# Minibinder mutations against a DUF411 domain-containing protein

The target is a DUF411 domain-containing protein from Gammaproteobacteria.

Target sequence: MKIVKSFLAAGLLAINAGVSAEEAAEITVYRSPTCSCCEKWLAHLQQDKFTVKDIVIGDIQAIKAKYGVTAELASCHTAIINGYVIEGHVPAGDIRTLLKSKPKVVGIAVPGMPAGTPGMEMGTKKEAYDVVSFDAQHRVQVFNSYQGSQ

Starting binder sequence: EEELPDTPEGRRVVRRAERIRRRFRDVFERNGDVMYFKDPDGAFPHGEMFGFYFFRLSEDYYFAIRRVRGRYRYAIVRPRDVNRFAMEAERWRR

Predicted starting complex, target first:
């Protein structure tokens, strides 16, 4: 009686379908406990359907050093997604562009805390700012640009 | 530290910075952080870099404040100078 072997093949096919759930690009965000504008940026990402892992730590500078973020590029938080570094208040659309184009860079950054970036909205005033890419040799290029208000 | 003009607008910016400084100190001394802090006008801090908390004073100025070993250091800075200010202050700390 060899009928039992047929049942095992059917069970294996069902399991394979369950594993195909594409790992949603999880963005891991490192921030200090006192960075309230970071929470607004996290909400911006969540509204754009990113899965966010929020890690509150005391030594954000050690994380920036680990991932090659120089002081000139530094902002309130440092995030990692698919091996890319996302430094500061980068718009979600630019993160998606990065993930689609897959350039040979370390990451992208918005240095500092420009008014009008996601999470830094302050009434009607918007500063002009760039999203920049940076590579392992610390070369910086404009990735996208946003005009400020008059 | 930015030297503000002695005009009505410059004086208002300085007075707002002083109100924020006093309230920030009071909240920090009670709570050990500022996560729920609102300035006297109801605005949250913008963020934090190198231990400084940044508050928007106007279109042209931020108020930066840091607590180091029980002492407060603060300045009024332009938004475009935030990184340079924070980097110089971090170097001074060493």
């Amino acid at each position: 009686m060899k009928i039992v072997k047929s049942f095992l093949a059917a069970g294996l096919l069902a399991i394979n379908a369950g594993v195909s759930a594409e790992e949603a690009a999880e963005i891991t965000v490192y921030r200090s406990p006192t960075c309230s504008c970071c929470e607004k940026w996290l909400a911006h990402l969540q509204q754009d359907k990113f899965t966010v892992k929020d890690i509150v730590i005391g030594d954000i500078q050690a994380i920036k050093a680990k991932y090659g973020v120089t002081a000139e590029l530094a902002s309130c938080h440092t995030a990692i997604i698919n091996g890319y570094v996302i430094e500061g208040h980068v718009p979600a659309g630019d993160i998606r562009t990065l993930l689609k184009s897959k350039p040979k860079v370390v990451g992208i950054a918005v240095p500092g805390m420009p008014a009008g970036t996601p999470g830094m909205e302050m009434g009607t005033k918007k500063e002009a700012y760039d999203v920049v890419s940076f590579d392992a040799q610390h070369r910086v290029q404009v990735f996208n640009s946003y005009q400020g208000s008059q | 530290e930015e030297e503000l003009p002695d005009t009505p607008e410059g004086r208002r910016v300085v007075r707002r910075a002083e109100r924020i400084r006093r309230r920030f100190r009071d909240v920090f001394e009670r709570n050990g952080d500022v996560m729920y802090f609102k300035d006297p006008d109801g605005a949250f801090p913008h963020g934090e870099m190198f231990g400084f908390y940044f508050f928007r004073l106007s279109e042209d100025y931020y108020f930066a404040i840091r607590r180091v070993r029980g002492r407060y250091r603060y300045a009024i800075v332009r938004p475009r100078d935030v990184n340079r200010f924070a980097m110089e202050a971090e170097r001074w700390r060493r």

Every structure and every effect on binding described here is inferred by computation; none has been observed in an experiment.

## Step 1: p.Phe28Met

With p.Phe28Met, the binder likely ranks alongside the parent, which at this point is the starting design. The parent stays as it is. Residue 28 sits in the binder's first helix, and neither Phe28 nor Met28 has a lasting contact with the target. The likely reason for the flat result is that one hydrophobic side chain replaces another away from the interface.

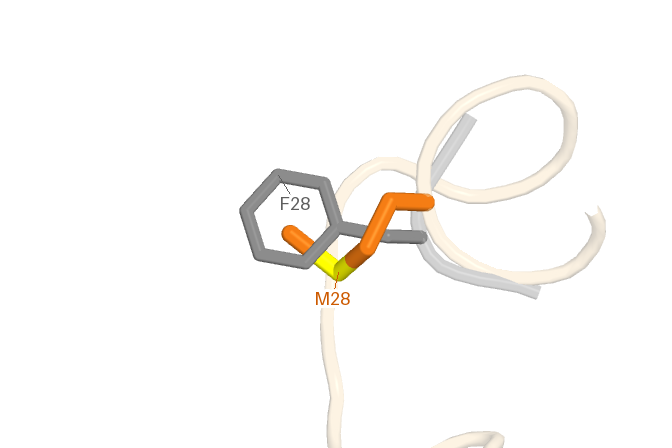
Close-up of p.Phe28Met, with the old side chain in gray and the new one in orange (target residues, where drawn, are blue); no target residue is close enough to appear. Only one of the repeated predictions is pictured each time, with dashes for its possible hydrogen bonds; the text counts only contacts that most of the models share.

## Step 2: p.Pro45His

Binding of the target by this binder after p.Pro45His is predicted to remain comparable, so Pro45 is kept. This loop residue lies just before the binder's first strand. Pro45 only grazes the target's Ser36 and Cys37; His45 is just as loosely placed, near Ser36, Lys40 and Met122 of the target. Elsewhere, the side chain of the binder's Asn83 loses a hydrogen bond to the backbone of the target's Gly112. Since neither residue 45 side chain has a firm grip, there is probably little for the swap to change.

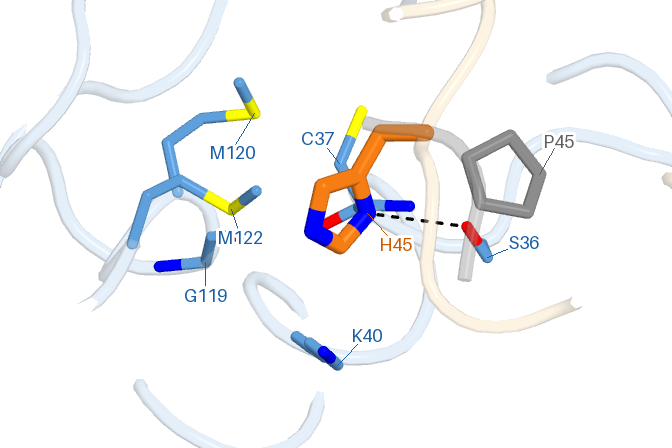
Close-up of p.Pro45His near Ser36, Cys37, Lys40 and Met122 of the target.

## Step 3: p.Tyr62Leu

When p.Tyr62Leu is introduced into the parent, predicted binding to the target is improved, and the mutation is carried forward. Residue 62 is in the binder's third strand. Tyr62 hovers near the target's Met113 and Met120 without settling, whereas Leu62 lies firmly against Met122. Two neighbors on the binder also gain contacts: Pro45 with the target's Thr34, and Glu59 with Met122 and Gly123. The Asn83 hydrogen bond to the backbone of Gly112 is lost, so the gain is not uniform. A plausible reading is that a compact, purely hydrophobic side chain suits a methionine surface better than a large ring with a polar hydroxyl.

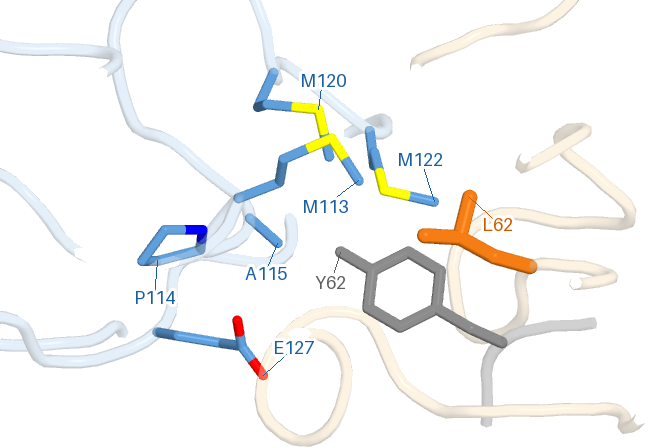
Close-up of p.Tyr62Leu beside Met113, Met120 and Met122 of the target.

## Step 4: p.Leu62Glu

Log entry: p.Leu62Glu against the parent, predicted binding far worse. Leu62 stays. The mutation puts a negative charge where Leu62 had been resting on the target's Met122. The modelling no longer settles on a trustworthy arrangement of the two proteins, so there are no new contacts to read. The likely problem is that a charged group gains nothing from a hydrophobic methionine and pays to give up water.

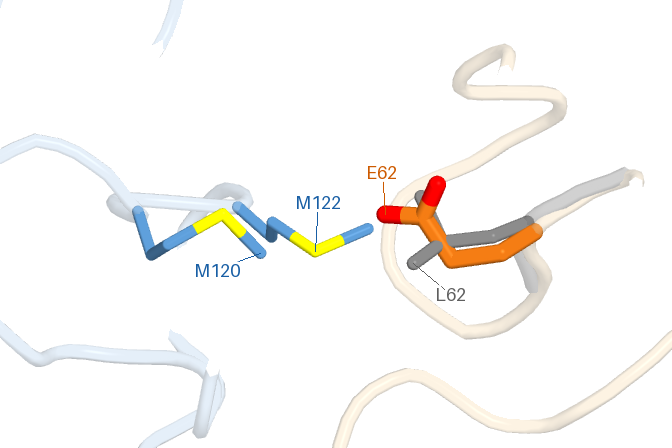
Close-up of p.Leu62Glu, the variant laid onto the earlier design's pose, with Met120 and Met122 of the target.

## Step 5: p.Phe50Val

p.Phe50Val leaves the predicted hold of the binder on the target, versus the parent, much looser, and Phe50 is retained. This residue is in the loop that follows the binder's first strand. In the parent its aromatic ring covers the target's Gln61, Ala71 and Ala74. With Val50, no reliable bound arrangement emerges, so the replacement contacts are unknown. Valine is hydrophobic too, which suggests that the missing size of the ring matters here, not a change in polarity.

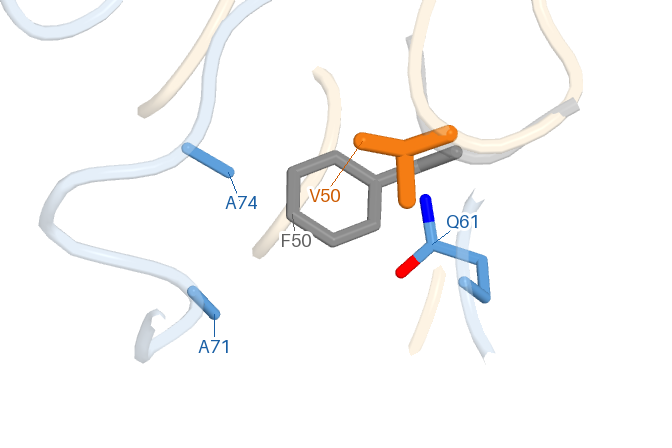
Close-up of p.Phe50Val with Gln61, Ala71 and Ala74 of the target.

## Step 6: p.His46Gln

With p.His46Gln, the binder likely ranks above the parent, and Gln46 joins Leu62 in the design carried forward. Residue 46 is in the binder's first strand. Its backbone pairs by hydrogen bonds with the backbone of the target's Ser36 and Cys37, while its side chain rests on Met120. All of this reads the same for His46 and Gln46, so the contacts do not explain the improvement.

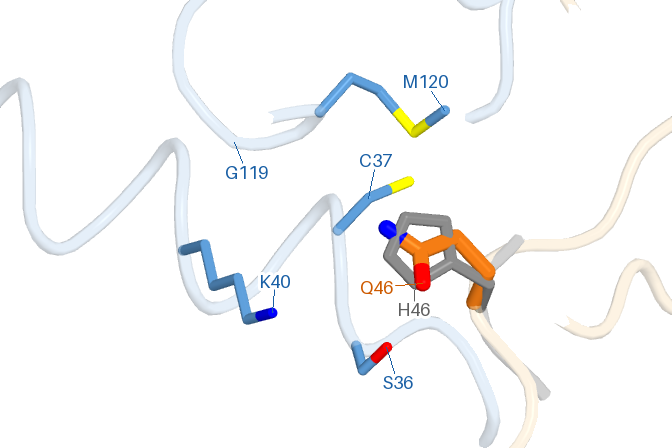
Close-up of p.His46Gln near Ser36, Cys37 and Met120 of the target.

## Step 7: p.Glu59Asp

Binding of the target by this binder after p.Glu59Asp is predicted to remain comparable, and the parent keeps Glu59. The residue sits in the loop between the binder's second and third strands. Glu59 lies along the target's Met122 and Gly123; Asp59 keeps only Met122. Nearby, the binder's Gln46 gains a hydrogen bond to Ser36 but gives up its contact with Met120. Aspartate carries the same charge on a shorter side chain, which fits the reduced reach and the modest consequence.

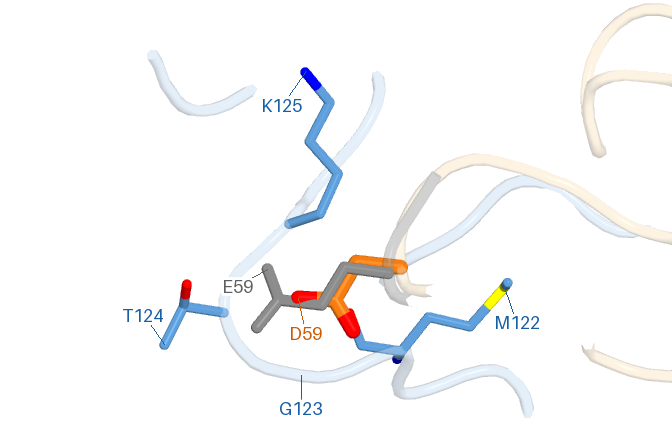
Close-up of p.Glu59Asp near Met122, Gly123, Thr124 and Lys125 of the target.

## Step 8: p.Phe37Lys, p.Gln46Met and p.Ser58Asn

When p.Phe37Lys, p.Gln46Met and p.Ser58Asn are introduced together into the parent, predicted binding to the target is improved; all three are carried forward. Residue 37, in the binder's second helix, has no lasting target contact either way. Residue 58, in the second strand, stays in loose reach of the target's Met122 as serine or asparagine. The clearest change is at residue 46: Met46 keeps the backbone pairing with Ser36 and Cys37, adds another backbone hydrogen bond to Ser36, and spreads its side chain over Met122 as well as Met120. Elsewhere, the binder's Pro79 gains the target's Pro114, while Met35 loses Pro33. A flexible hydrophobic side chain plausibly suits the two target methionines, but the three mutations arrived together and the credit cannot be divided.

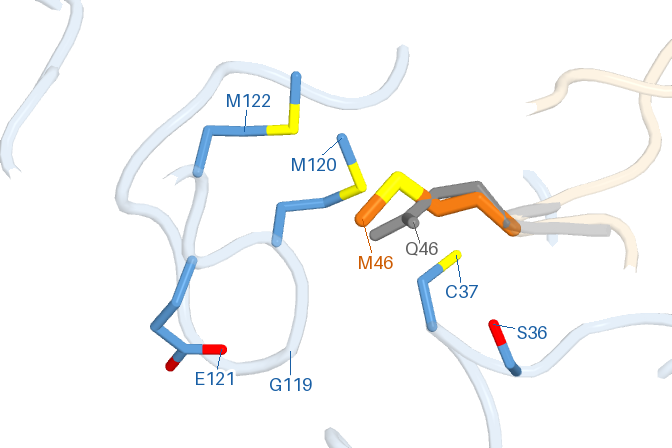
Close-up of p.Gln46Met near Ser36, Cys37, Met120 and Met122 of the target.

## Step 9: p.Met49Ser, p.Glu59Thr and p.Met87Trp

Log entry: p.Met49Ser, p.Glu59Thr and p.Met87Trp against the parent, predicted binding far worse. None is kept. In the parent, Met49 of the first strand covers the target's Ala74, Ser75, Cys76, Gly112 and Met113. Glu59 touches Met122 and Gly123 and hydrogen-bonds to Thr124, and Met87 of the third helix lies on Ala71 and Glu72. The triple variant yields no dependable bound arrangement. Replacing Met49 with a short, polar serine probably sacrifices much hydrophobic contact, but the separate contributions remain unknown.

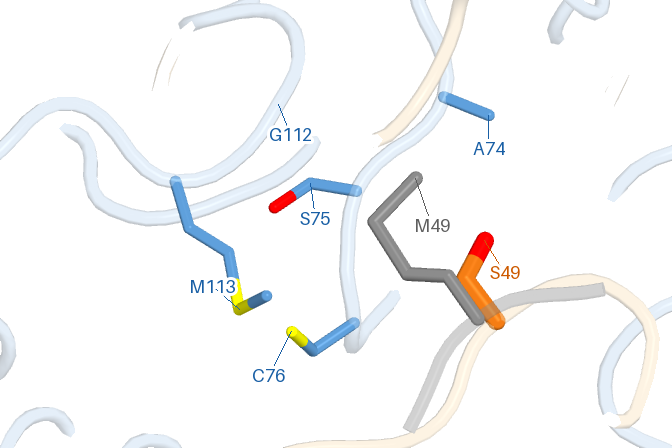
Close-up of p.Met49Ser with Ala74, Ser75, Cys76, Gly112 and Met113 of the target.

## Step 10: p.Lys37Val

p.Lys37Val leaves the predicted hold of the binder on the target, versus the parent, about as it was, so Lys37 stays. Neither side chain has a lasting contact with the target. Small shifts appear elsewhere: the binder's Tyr36 gains the target's Pro33, while Phe44 loses Ser36 and Phe50 loses Ala74. Being away from the target, this position is probably tolerant of both a charged and a hydrophobic residue.

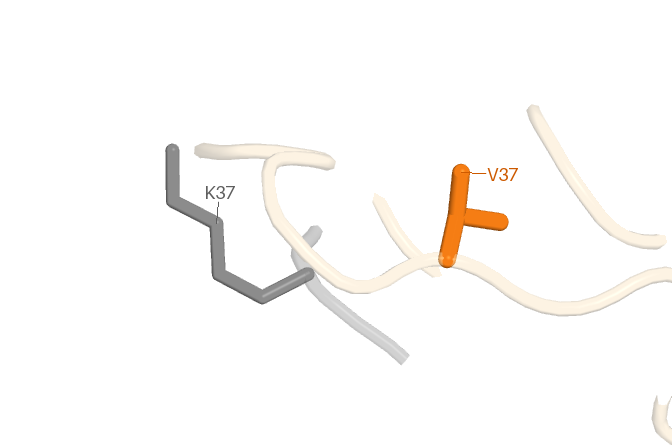
Close-up of p.Lys37Val, the old binder laid onto the new pose; no target residue is close enough to appear.

## Step 11: p.Pro79Phe

With p.Pro79Phe, the binder likely ranks far below the parent, which keeps Pro79. This residue is in the binder's third helix, where proline rests on the target's Pro114 and Ala115. Phe79 keeps Ala115, abandons Pro114 and reaches Met120 and Met122. At the same time, the binder's Glu59 loses Met122 and Gly123, and Phe44 loses Ser36. The new contacts are hydrophobic, yet the bulky ring may be crowding out others that matter more.

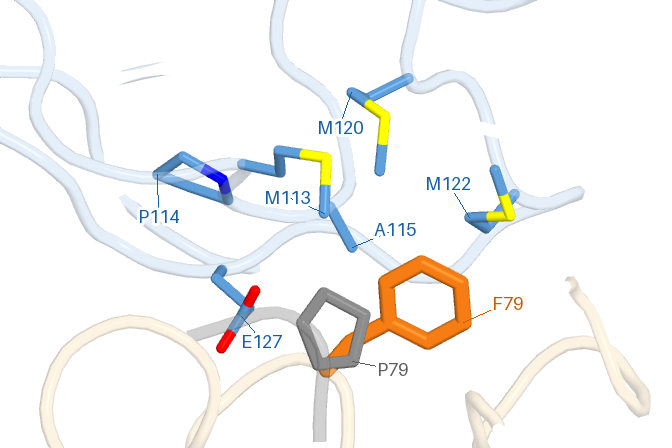
Close-up of p.Pro79Phe near Pro114, Ala115, Met120 and Met122 of the target.

## Step 12: p.Leu62Ile

Binding of the target by this binder after p.Leu62Ile is predicted to deteriorate, and Leu62 remains in place. Both side chains lie against the target's Met122, and the only other listed loss is the binder's Met49 letting go of Cys76. Isoleucine has the same size and similar hydrophobicity but a different shape, so fit may be involved; the contacts alone explain little.

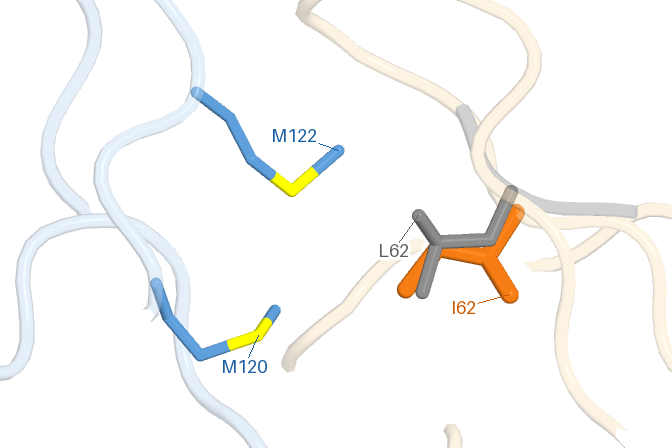
Close-up of p.Leu62Ile with Met120 and Met122 of the target.

## Step 13: p.Asn58Ile

When p.Asn58Ile is introduced into the parent, predicted binding to the target is greatly weakened, and Asn58 is kept. Asn58 is only loosely near the target's Met122, and Ile58 has no lasting contact at all. Some contacts appear: the binder's Val34 meets the target's Thr34, and the side chains of Arg56 and Asn83 hydrogen-bond to the backbones of Glu121 and Gly112. Others go: Phe44 from Thr34, Met49 from Gly112, and Glu59 from Met122. Swapping a polar residue for a hydrophobic one that finds no partner may be unfavorable, though this mixed ledger does not account for so large a drop.

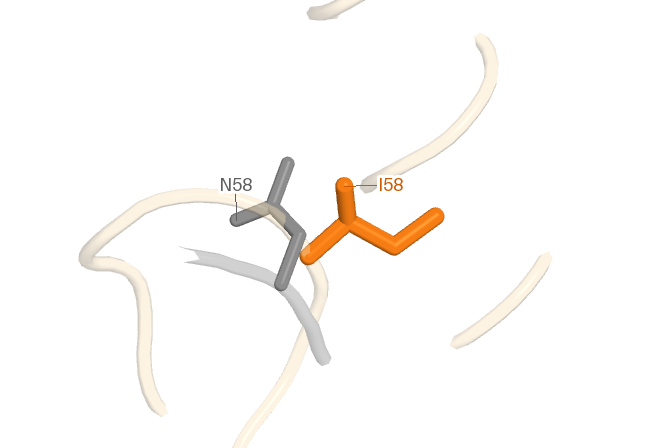
Close-up of p.Asn58Ile; no target residue is close enough to appear.

## Step 14: p.Met87Arg

Log entry: p.Met87Arg against the parent, predicted binding better. Arg87 is carried forward. Residue 87 is in the binder's third helix, and both Met87 and Arg87 lie against the target's Ala71 and Glu72. The contact list is therefore unchanged, but the chemistry is not: arginine brings a positive charge close to the negative Glu72. Favorable attraction between them is a reasonable inference, although no salt bridge is modelled.

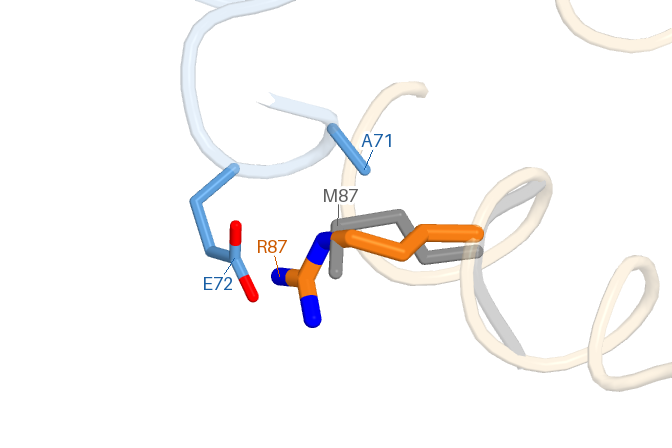
Close-up of p.Met87Arg with Ala71 and Glu72 of the target.

## Step 15: p.Val14Arg

p.Val14Arg leaves the predicted hold of the binder on the target, versus the parent, about as it was; Val14 stays. The residue is in the binder's first helix and has no lasting target contact before or after. Even a change from hydrophobic to charged probably matters little to binding at such a distance.

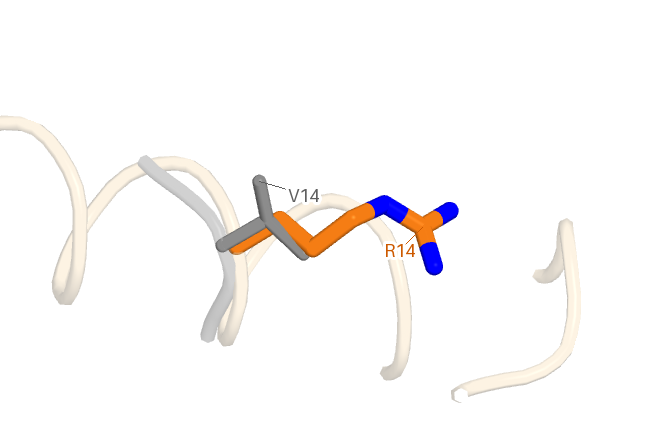
Close-up of p.Val14Arg; no target residue is close enough to appear.

## Step 16: p.Lys37Thr, p.Met46Val and p.Pro79Phe

With p.Lys37Thr, p.Met46Val and p.Pro79Phe together, the binder likely ranks below the parent, and none is kept. Residue 37 again has no lasting target contact. Val46 preserves the backbone pairing with the target's Ser36 and Cys37, but its side chain loses Met120 and Met122. Phe79 takes up those two methionines, keeps Ala115 and gives up Pro114 and Glu127. Around them, the binder's Leu62 loses Met122 and Glu59 loses Gly123, while Arg80 trades its packing on Glu127 for a salt bridge with it. Valine's shorter side chain plausibly explains the lost reach at 46, but the overall decline cannot be assigned to one mutation.

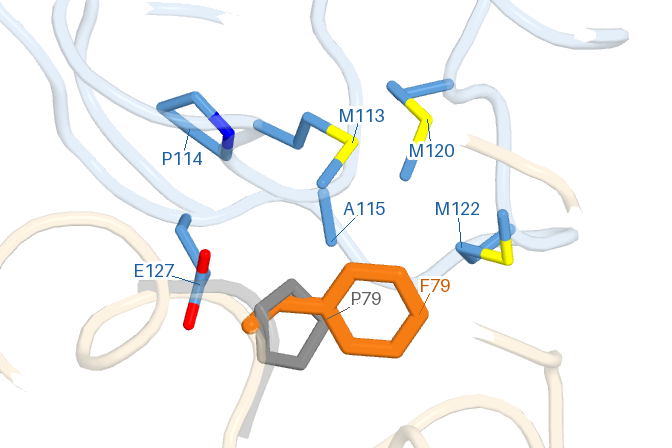
Close-up of p.Pro79Phe near Pro114, Ala115, Met120, Met122 and Glu127 of the target.

## The resulting design

The best design overall is the parent that emerged from step 14. Relative to the starting binder it carries p.Phe37Lys, p.His46Met, p.Ser58Asn, p.Tyr62Leu and p.Met87Arg, and its binding is predicted to be far better.

Final binder sequence: EEELPDTPEGRRVVRRAERIRRRFRDVFERNGDVMYKKDPDGAFPMGEMFGFYFFRLNEDYLFAIRRVRGRYRYAIVRPRDVNRFAREAERWRR

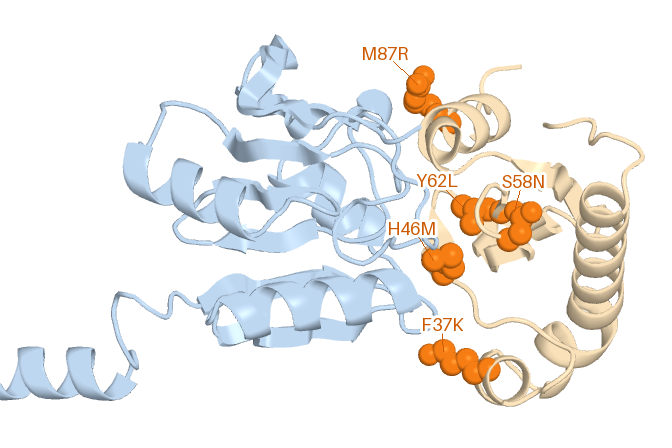
The whole final complex, with the target in pale blue, the binder in pale orange, and the side chains that differ from the start as orange spheres.

## What this target wants from a binder

The predictions favor hydrophobic side chains of the right size against the target's methionines. At position 62, leucine is preferred over tyrosine and isoleucine, and glutamate is strongly disfavored. At 46, methionine covers Met120 and Met122 while the strand backbone pairs with Ser36 and Cys37, though its benefit was only seen alongside other mutations. Phe50 should stay large, since valine costs a great deal. Met49 covers Ser75, Cys76 and Gly112, and is probably best left hydrophobic, though serine was tried only in company.

Around this core, polar and charged partners have their places. The binder's Glu48 hydrogen-bonds to Ser32 and Thr34, Asn83 to the backbones of Ala71 and Ala74, and Glu59 to Thr124, while Asp60 forms a salt bridge with Lys125. Aspartate is tolerated at 59. At 87, arginine beside Glu72 is favored over methionine.

Proline is the safer choice at 79: phenylalanine is far worse alone and also features in a losing combination. Isoleucine is best avoided at 58, where asparagine is preferred. Positions 14, 28 and 37 lack lasting target contacts, and single mutations there changed little, so they offer small expected returns for binding.